# Reshaping a nanobody against a VRR-NUC domain

Let's begin with our starting design, a nanobody, and how it sits on its target, a VRR-NUC domain-containing protein from Acetatifactor.

The target: MREKEIEKYLVNRAAEMGGRALKFVSPGCTGVPDRLVILPGGKIGFLELKAPGKKLRKEQYHRIRRLWDLGCWADAADSREGVDLFLKSLSTGIPVPARAPGMLETEEEP

The starting nanobody: QVQLVEYGGGSVQAGGYLRLSCVASGSTGSFDYMGWYRQAPGKERELVASITGRNVINYADSVKGRFTISRDNAKNTVYLQMNSLKPEDTAVYYCAAYRYSPNPRTYWGQGTQVTVSS

Here is the predicted structure of the unmutated complex.
Amino acid sequence: MREKEIEKYLVNRAAEMGGRALKFVSPGCTGVPDRLVILPGGKIGFLELKAPGKKLRKEQYHRIRRLWDLGCWADAADSREGVDLFLKSLSTGIPVPARAPGMLETEEEP
Amino acid sequence: QVQLVEYGGGSVQAGGYLRLSCVASGSTGSFDYMGWYRQAPGKERELVASITGRNVINYADSVKGRFTISRDNAKNTVYLQMNSLKPEDTAVYYCAAYRYSPNPRTYWGQGTQVTVSS
């Protein structure tokens, strides 16, 4: 499965929920998640999409953490299942990890 | 092992107040997100209030102006001050904590009952 297939799945699933998934570009700011997801009720989150087996770089991981610090929902997904988990978490306000085990490049937390 | 324990639940008359606390133990780091949720019989668990590592706060519309979330990092504790309680606030209240880490996980407390009588 390619990243584009996961992207298409995200776009379709967000639309089915009455929302939008948009490509997000932030010139001059590296590591920012590449999708902006908006669901009814003003529920906004950021999602980094990866092809299966591709890993988050260290800077992407840190950007996601900083977004959480600011009160933004943020995660990464490399599968349709991860996309569904992210969308459910965003819609319900109940955080559940969308990121698969082993998706980080090399990191061991603290 | 991270453990969350809720305190402060109980029975109160409408218009009264309660203060809930959630004490986190076994953690070697801070959480990126903490929140209070509630579940009434026959209903789904819903967000009540949340607070992030940088003190960004969110409230459900139904509790705005009546409930206040806060935290004390020195005590690893998050609080929910509940004022002007209504019978519809009756529910089991749960504390949740989330850390976005190499192994991200959501932690839940056991819940504490809040009952508001008319």

Every structure here, and the effect of every change, is computed rather than measured. Numbering runs sequentially along each chain, not by an antibody scheme.

The nanobody's CDR1 and CDR2 loops meet a target helix carrying Arg65, Trp68 and Asp69. In CDR3, Tyr100 lies against the target's Tyr61, Ile64 and Arg65 and hydrogen-bonds to its Asp75 and Arg99. Framework residues Tyr37 and Trp108 rest on the target loop around Ile94.

Each trial alters the best design so far, which we'll call the parent sequence.

## 1. Positions 52 and 102

We change threonine 52 to isoleucine and proline 102 to lysine. In CDR2, Thr52 hydrogen-bonds to the backbone of target Asp69; in CDR3, Pro102's backbone bonds to target Arg99.

Per the model, binding moves upward, and both changes carry forward. Ile52 nestles against the target's Trp68, Gly71 and Trp73. Lys102 keeps the Arg99 bond, adds a backbone bond to target Tyr61 and touches target Leu104. Covering tryptophans with a greasy side chain plausibly helps, but we can't divide the credit.

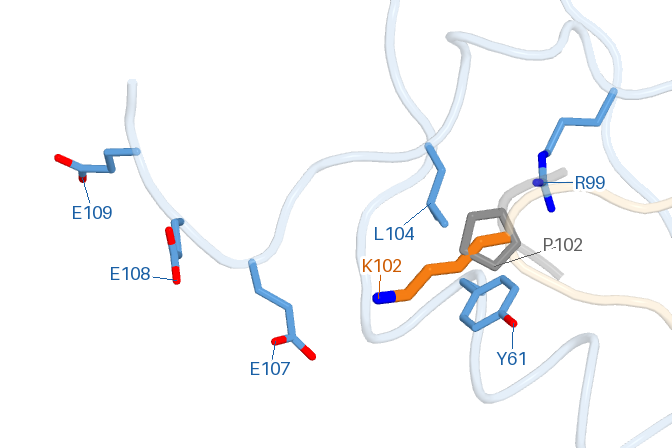
Proline 102 to lysine near target Tyr61, Arg99 and Leu104, with the old side chain gray, the new one orange and target residues blue. The close-ups each come from a single predicted structure, whose polar contacts are dashed; only those that persist from model to model count as bonds in the text.

## 2. Position 32

Now aspartate 32 to phenylalanine, in CDR1. The aspartate forms a salt bridge with target Arg65 and touches Trp68, while sitting near the like-charged Asp69.

Here is the predicted call: binding is down, so the parent stays. Phe32 lies against Arg65 and Trp68 but offers no polar bond, which probably suits this charged stretch of helix poorly.

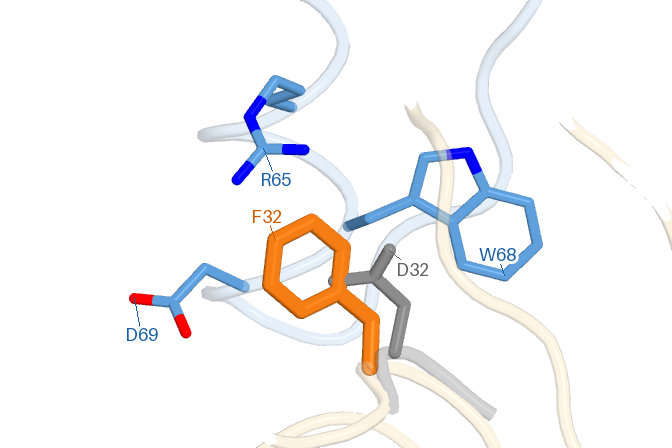
Aspartate 32 to phenylalanine beside target Arg65, Trp68 and Asp69.

## 3. Positions 56 and 102

We take valine 56 to leucine and lysine 102 to glutamine. Val56, in CDR2, rests on target Gly71; Lys102 has its backbone bonds to target Tyr61 and Arg99.

So, this variant versus the parent sequence: it is predicted to bind far more weakly, and we drop it. Leu56 still meets Gly71, while Gln102 loses both bonds and only grazes the target. That loss is a likely contributor, though the leucine may share the blame.

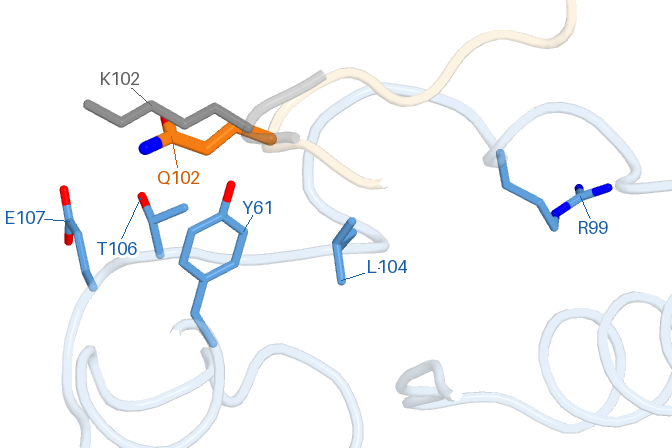
Lysine 102 to glutamine near target Tyr61, Arg99 and Leu104.

## 4. Position 102

Next, lysine 102 to asparagine, replacing the residue that holds the target's Tyr61, Arg99 and Leu104.

This leaves the modelled hold on the target looser, so lysine stays. Asn102 bonds to the backbone of the target's Gly102, Met103 and Leu104, but the nanobody's Tyr100, Ser101 and Pro104 all lose contacts with target Arg99. The new bonds apparently don't repay the loosening around that arginine.

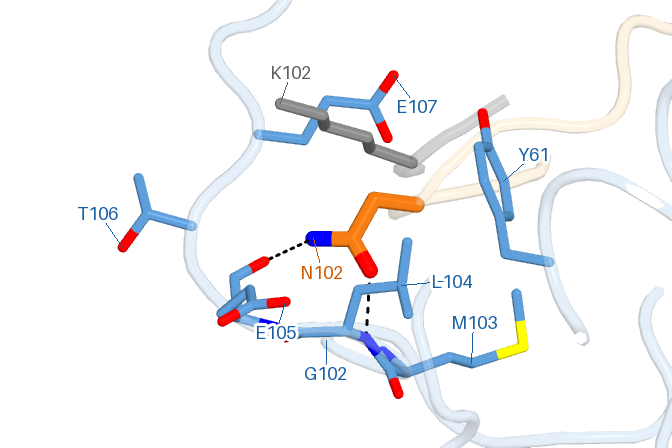
Lysine 102 to asparagine near target Tyr61, Gly102, Met103 and Leu104.

## 5. Position 32

Consider aspartate 32 to glutamine. Recall that the aspartate pairs with target Arg65, touches Trp68 and lies close to Asp69.

Upon this change, the complex is predicted to form more readily, and we have a new parent sequence. Gln32 keeps the Trp68 contact and hydrogen-bonds to both Asp69 and the Arg65 backbone. A neutral amide can donate hydrogen bonds without repelling Asp69, which seems worth more than the salt bridge.

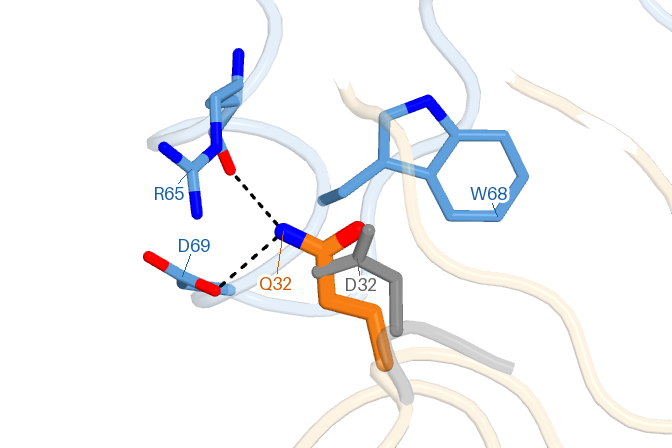
Aspartate 32 to glutamine beside target Arg65, Trp68 and Asp69.

## 6. Position 56

Here we change valine 56 to phenylalanine. The valine's partner is target Gly71.

The variant is expected to show weaker binding than the parent sequence, so we keep valine. The ring reaches target Leu70 as well, yet the nanobody's Tyr100 loses a backbone bond to target Arg65. Perhaps bulk here nudges the nanobody out of its seat.

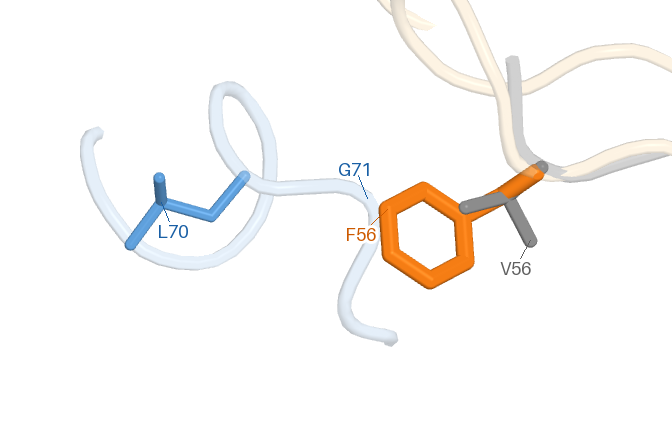
Valine 56 to phenylalanine beside target Leu70 and Gly71.

## 7. Position 98

Over in CDR3, we try tyrosine 98 to histidine. The tyrosine lies against the target's Trp68, Pro95 and Pro97.

Per the model, binding moves downward, and the parent stands. His98 keeps Trp68 and Pro95 but no longer reaches Pro97. A more polar ring is probably a poorer match for this hydrophobic patch.

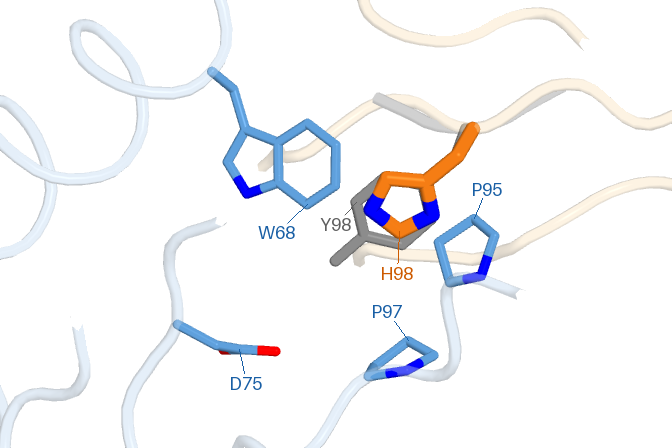
Tyrosine 98 to histidine near target Trp68, Pro95 and Pro97.

## 8. Positions 33, 52 and 101

We combine tyrosine 33 to threonine, isoleucine 52 to valine and serine 101 to proline. Tyr33, in CDR1, touches the target's Trp68, Trp73 and Pro95 and bonds to its Gly93 backbone. Ile52 shares those tryptophans, and Ser101's backbone bonds to target Arg99.

The computed call: binding is sharply down, and we discard the variant. The model can't place this nanobody reliably, so we have no contacts to read. Smaller side chains may uncover the tryptophans, and proline may distort CDR3, but we can't separate these possibilities.

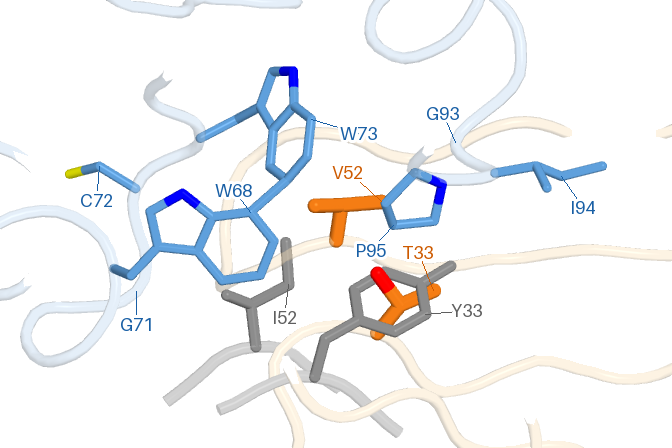
Tyrosine 33 to threonine and isoleucine 52 to valine near target Trp68, Trp73 and Pro95.

## 9. Position 54

Now arginine 54 to proline, in CDR2. The arginine only brushes target Asp69.

So, the proline variant versus the parent sequence: they are predicted to bind about the same, and we keep arginine. Pro54 finds target Leu70, but this peripheral position seems to contribute little either way.

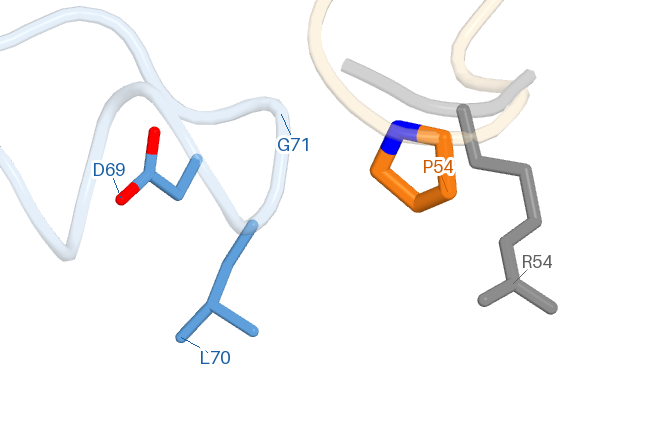
Arginine 54 to proline near target Asp69, Leu70 and Gly71.

## 10. Position 56

We change valine 56 to threonine, again at the contact with target Gly71.

This leaves the predicted hold about as it was, so the parent remains. Thr56 keeps that contact and adds a hydrogen bond to the Gly71 backbone. Threonine has nearly valine's shape, and the bond may simply replace one it would make with water.

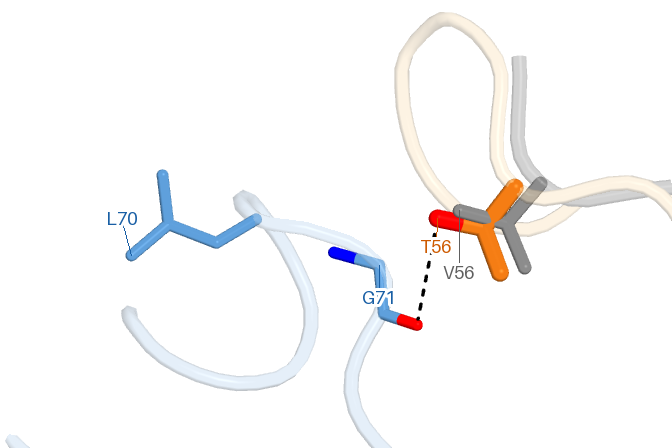
Valine 56 to threonine beside target Leu70 and Gly71.

## 11. Positions 33, 56 and 104

Take tyrosine 33 to phenylalanine, valine 56 to threonine and proline 104 to leucine. On the target, Tyr33 meets Trp68, Trp73, Pro95 and Gly93; Val56 meets Gly71; and Pro104, in CDR3, meets Pro97 and Arg99.

Upon these changes, the modelled complex forms about as readily, and none is adopted. All three positions keep their packing partners. Phe33 gives up the bond to Gly93, and the nanobody's Tyr100 loses its bond to Arg99, suggesting that neither is essential.

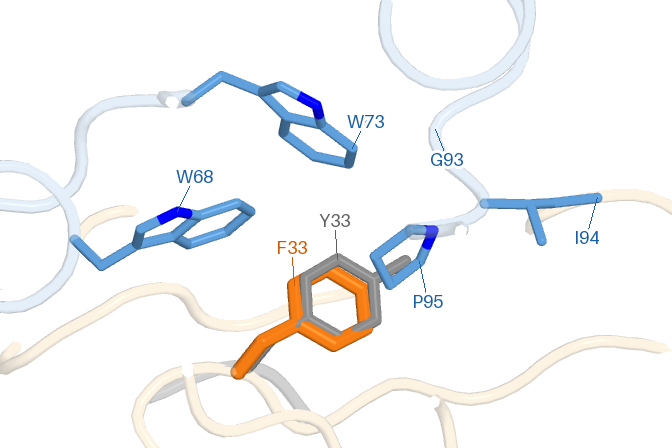
Tyrosine 33 to phenylalanine near target Trp68, Trp73, Gly93 and Pro95.

## 12. Position 98

Next is tyrosine 98 to glutamate, at the contact with target Trp68, Pro95 and Pro97.

We expect this variant to show much weaker binding than the parent sequence, and we set it aside. Glu98 forms a salt bridge with target Arg99 but abandons Trp68 and Pro95. The nanobody shifts, and its Gln32 and Tyr100 lose their bonds to target Arg65. A charge on this hydrophobic patch likely costs more than the salt bridge returns.

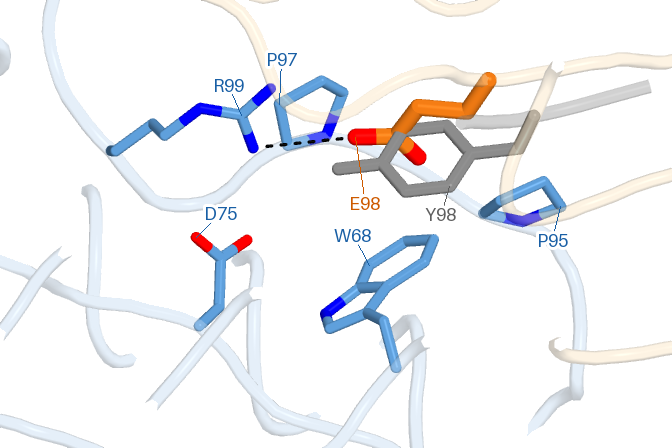
Tyrosine 98 to glutamate near target Trp68, Pro95, Pro97 and Arg99.

## 13. Positions 32 and 105

We pair glutamine 32 to arginine with arginine 105 to valine. Gln32 bonds to target Arg65 and Asp69 and touches Trp68; Arg105, in CDR3, merely skims target Pro97.

Per the model, binding moves steeply downward, so both are dropped. Arg32 makes a salt bridge with Asp69 but loses Arg65 and Trp68, and the nanobody's Tyr100 also loses its Arg65 bond. Val105 stays marginal. I suspect the positive charge near Arg65, though neither change is tested alone.

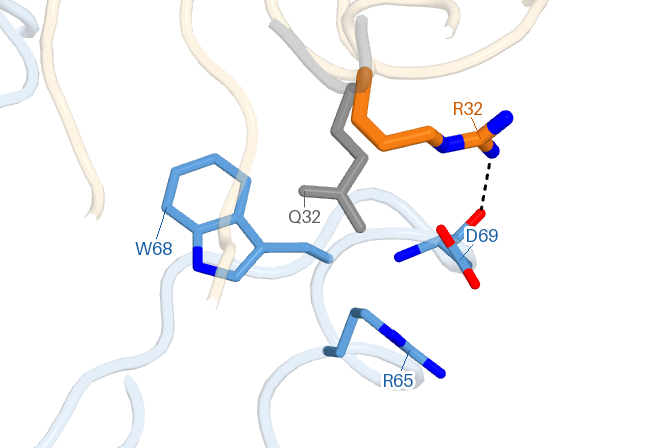
Glutamine 32 to arginine beside target Arg65, Trp68 and Asp69.

## 14. Positions 33, 98 and 104

Now tyrosine 33 to phenylalanine, tyrosine 98 to leucine and proline 104 to leucine. Both tyrosines touch target Trp68 and Pro95; Pro104 rests on target Pro97 and Arg99.

Here is the predicted call: binding is up, and all three enter the parent sequence. Phe33 and Leu104 keep their packing partners. Leu98 touches only Trp68, while the nanobody's Thr106 settles against Pro95.

Trial 11 shares two of these changes without a gain, and its threonine is neutral alone. That points toward Leu98, at least in this company. Since it reaches fewer partners than histidine does, its nonpolar character probably matters more than its reach.

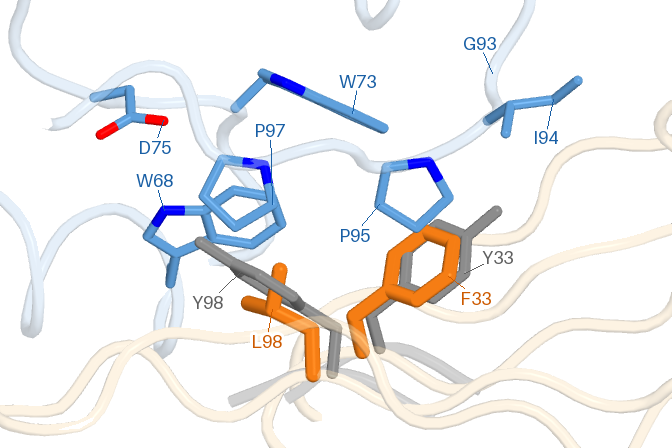
Tyrosine 33 to phenylalanine and tyrosine 98 to leucine near target Trp68, Trp73, Pro95 and Pro97.

## 15. Position 53

We change glycine 53 to phenylalanine. This CDR2 glycine makes only glancing contact with target Trp68, Asp69 and Gly71.

So, this variant versus the parent sequence: the prediction is weaker binding, and glycine stays. Phe53 presses on Asp69, and the nanobody's Gln32 loses its bond to the backbone of target Arg65. The ring may crowd the helix or restrict the loop.

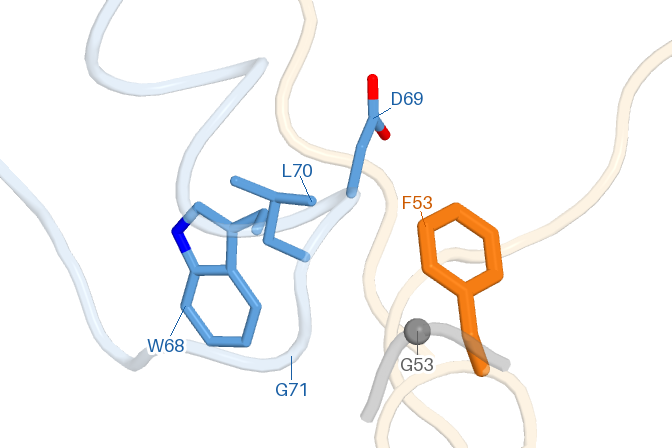
Glycine 53 to phenylalanine near target Trp68, Asp69 and Gly71.

## 16. Positions 52 and 104

We take isoleucine 52 to tyrosine and leucine 104 to glutamine. Ile52 sits against target Trp68, Gly71 and Trp73, and the nanobody's Leu104 against target Pro97 and Arg99.

Together these leave the predicted hold far looser, so we keep the parent. No dependable binding arrangement emerges. Tyrosine may be too large, or glutamine too polar, but we have no contacts to decide it.

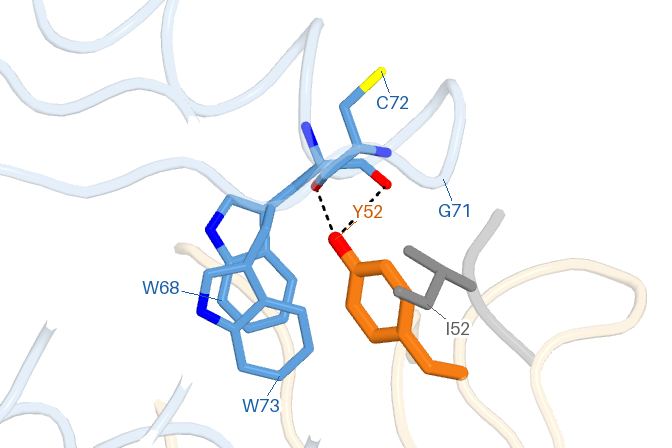
Isoleucine 52 to tyrosine near target Trp68, Gly71 and Trp73.

## What this target wants

Our best design comes from trial 14, carrying Gln32, Phe33, Ile52, Leu98, Lys102 and Leu104. It is predicted to bind far better than the start, with a confidently modelled interface.

Its sequence: QVQLVEYGGGSVQAGGYLRLSCVASGSTGSFQFMGWYRQAPGKERELVASIIGRNVINYADSVKGRFTISRDNAKNTVYLQMNSLKPEDTAVYYCAALRYSKNLRTYWGQGTQVTVSS

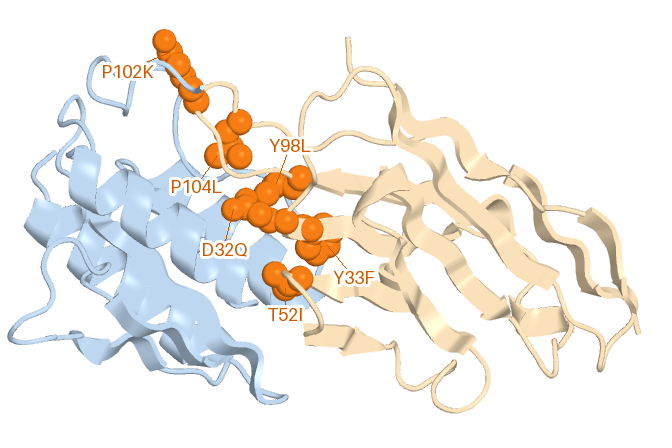
The whole final complex, with the target pale blue, the nanobody pale orange and side chains that differ from the start as orange spheres.

The predictions favor a hydrophobic cover over the target's Trp68, Trp73 and Pro95: an aromatic ring at nanobody position 33, isoleucine at 52 and a nonpolar residue such as leucine at 98. Beside the target's Arg65 and Asp69, they favor a neutral hydrogen-bonding side chain, glutamine, at position 32.

In CDR3, they favor lysine at 102 over asparagine, with proline or leucine at 104 against target Pro97 and Arg99. The nanobody's Tyr100, Tyr37 and Trp108 line the interface too, though no trial tests them.

In CDR2, the predictions favor staying compact, with glycine at 53 and valine or threonine at 56, while 54 tolerates proline. They disfavor phenylalanine at 32, 53 or 56, and histidine or glutamate at 98. And be wary of salt bridges that cost packing on target Trp68: both variants making that trade are predicted to bind far more weakly.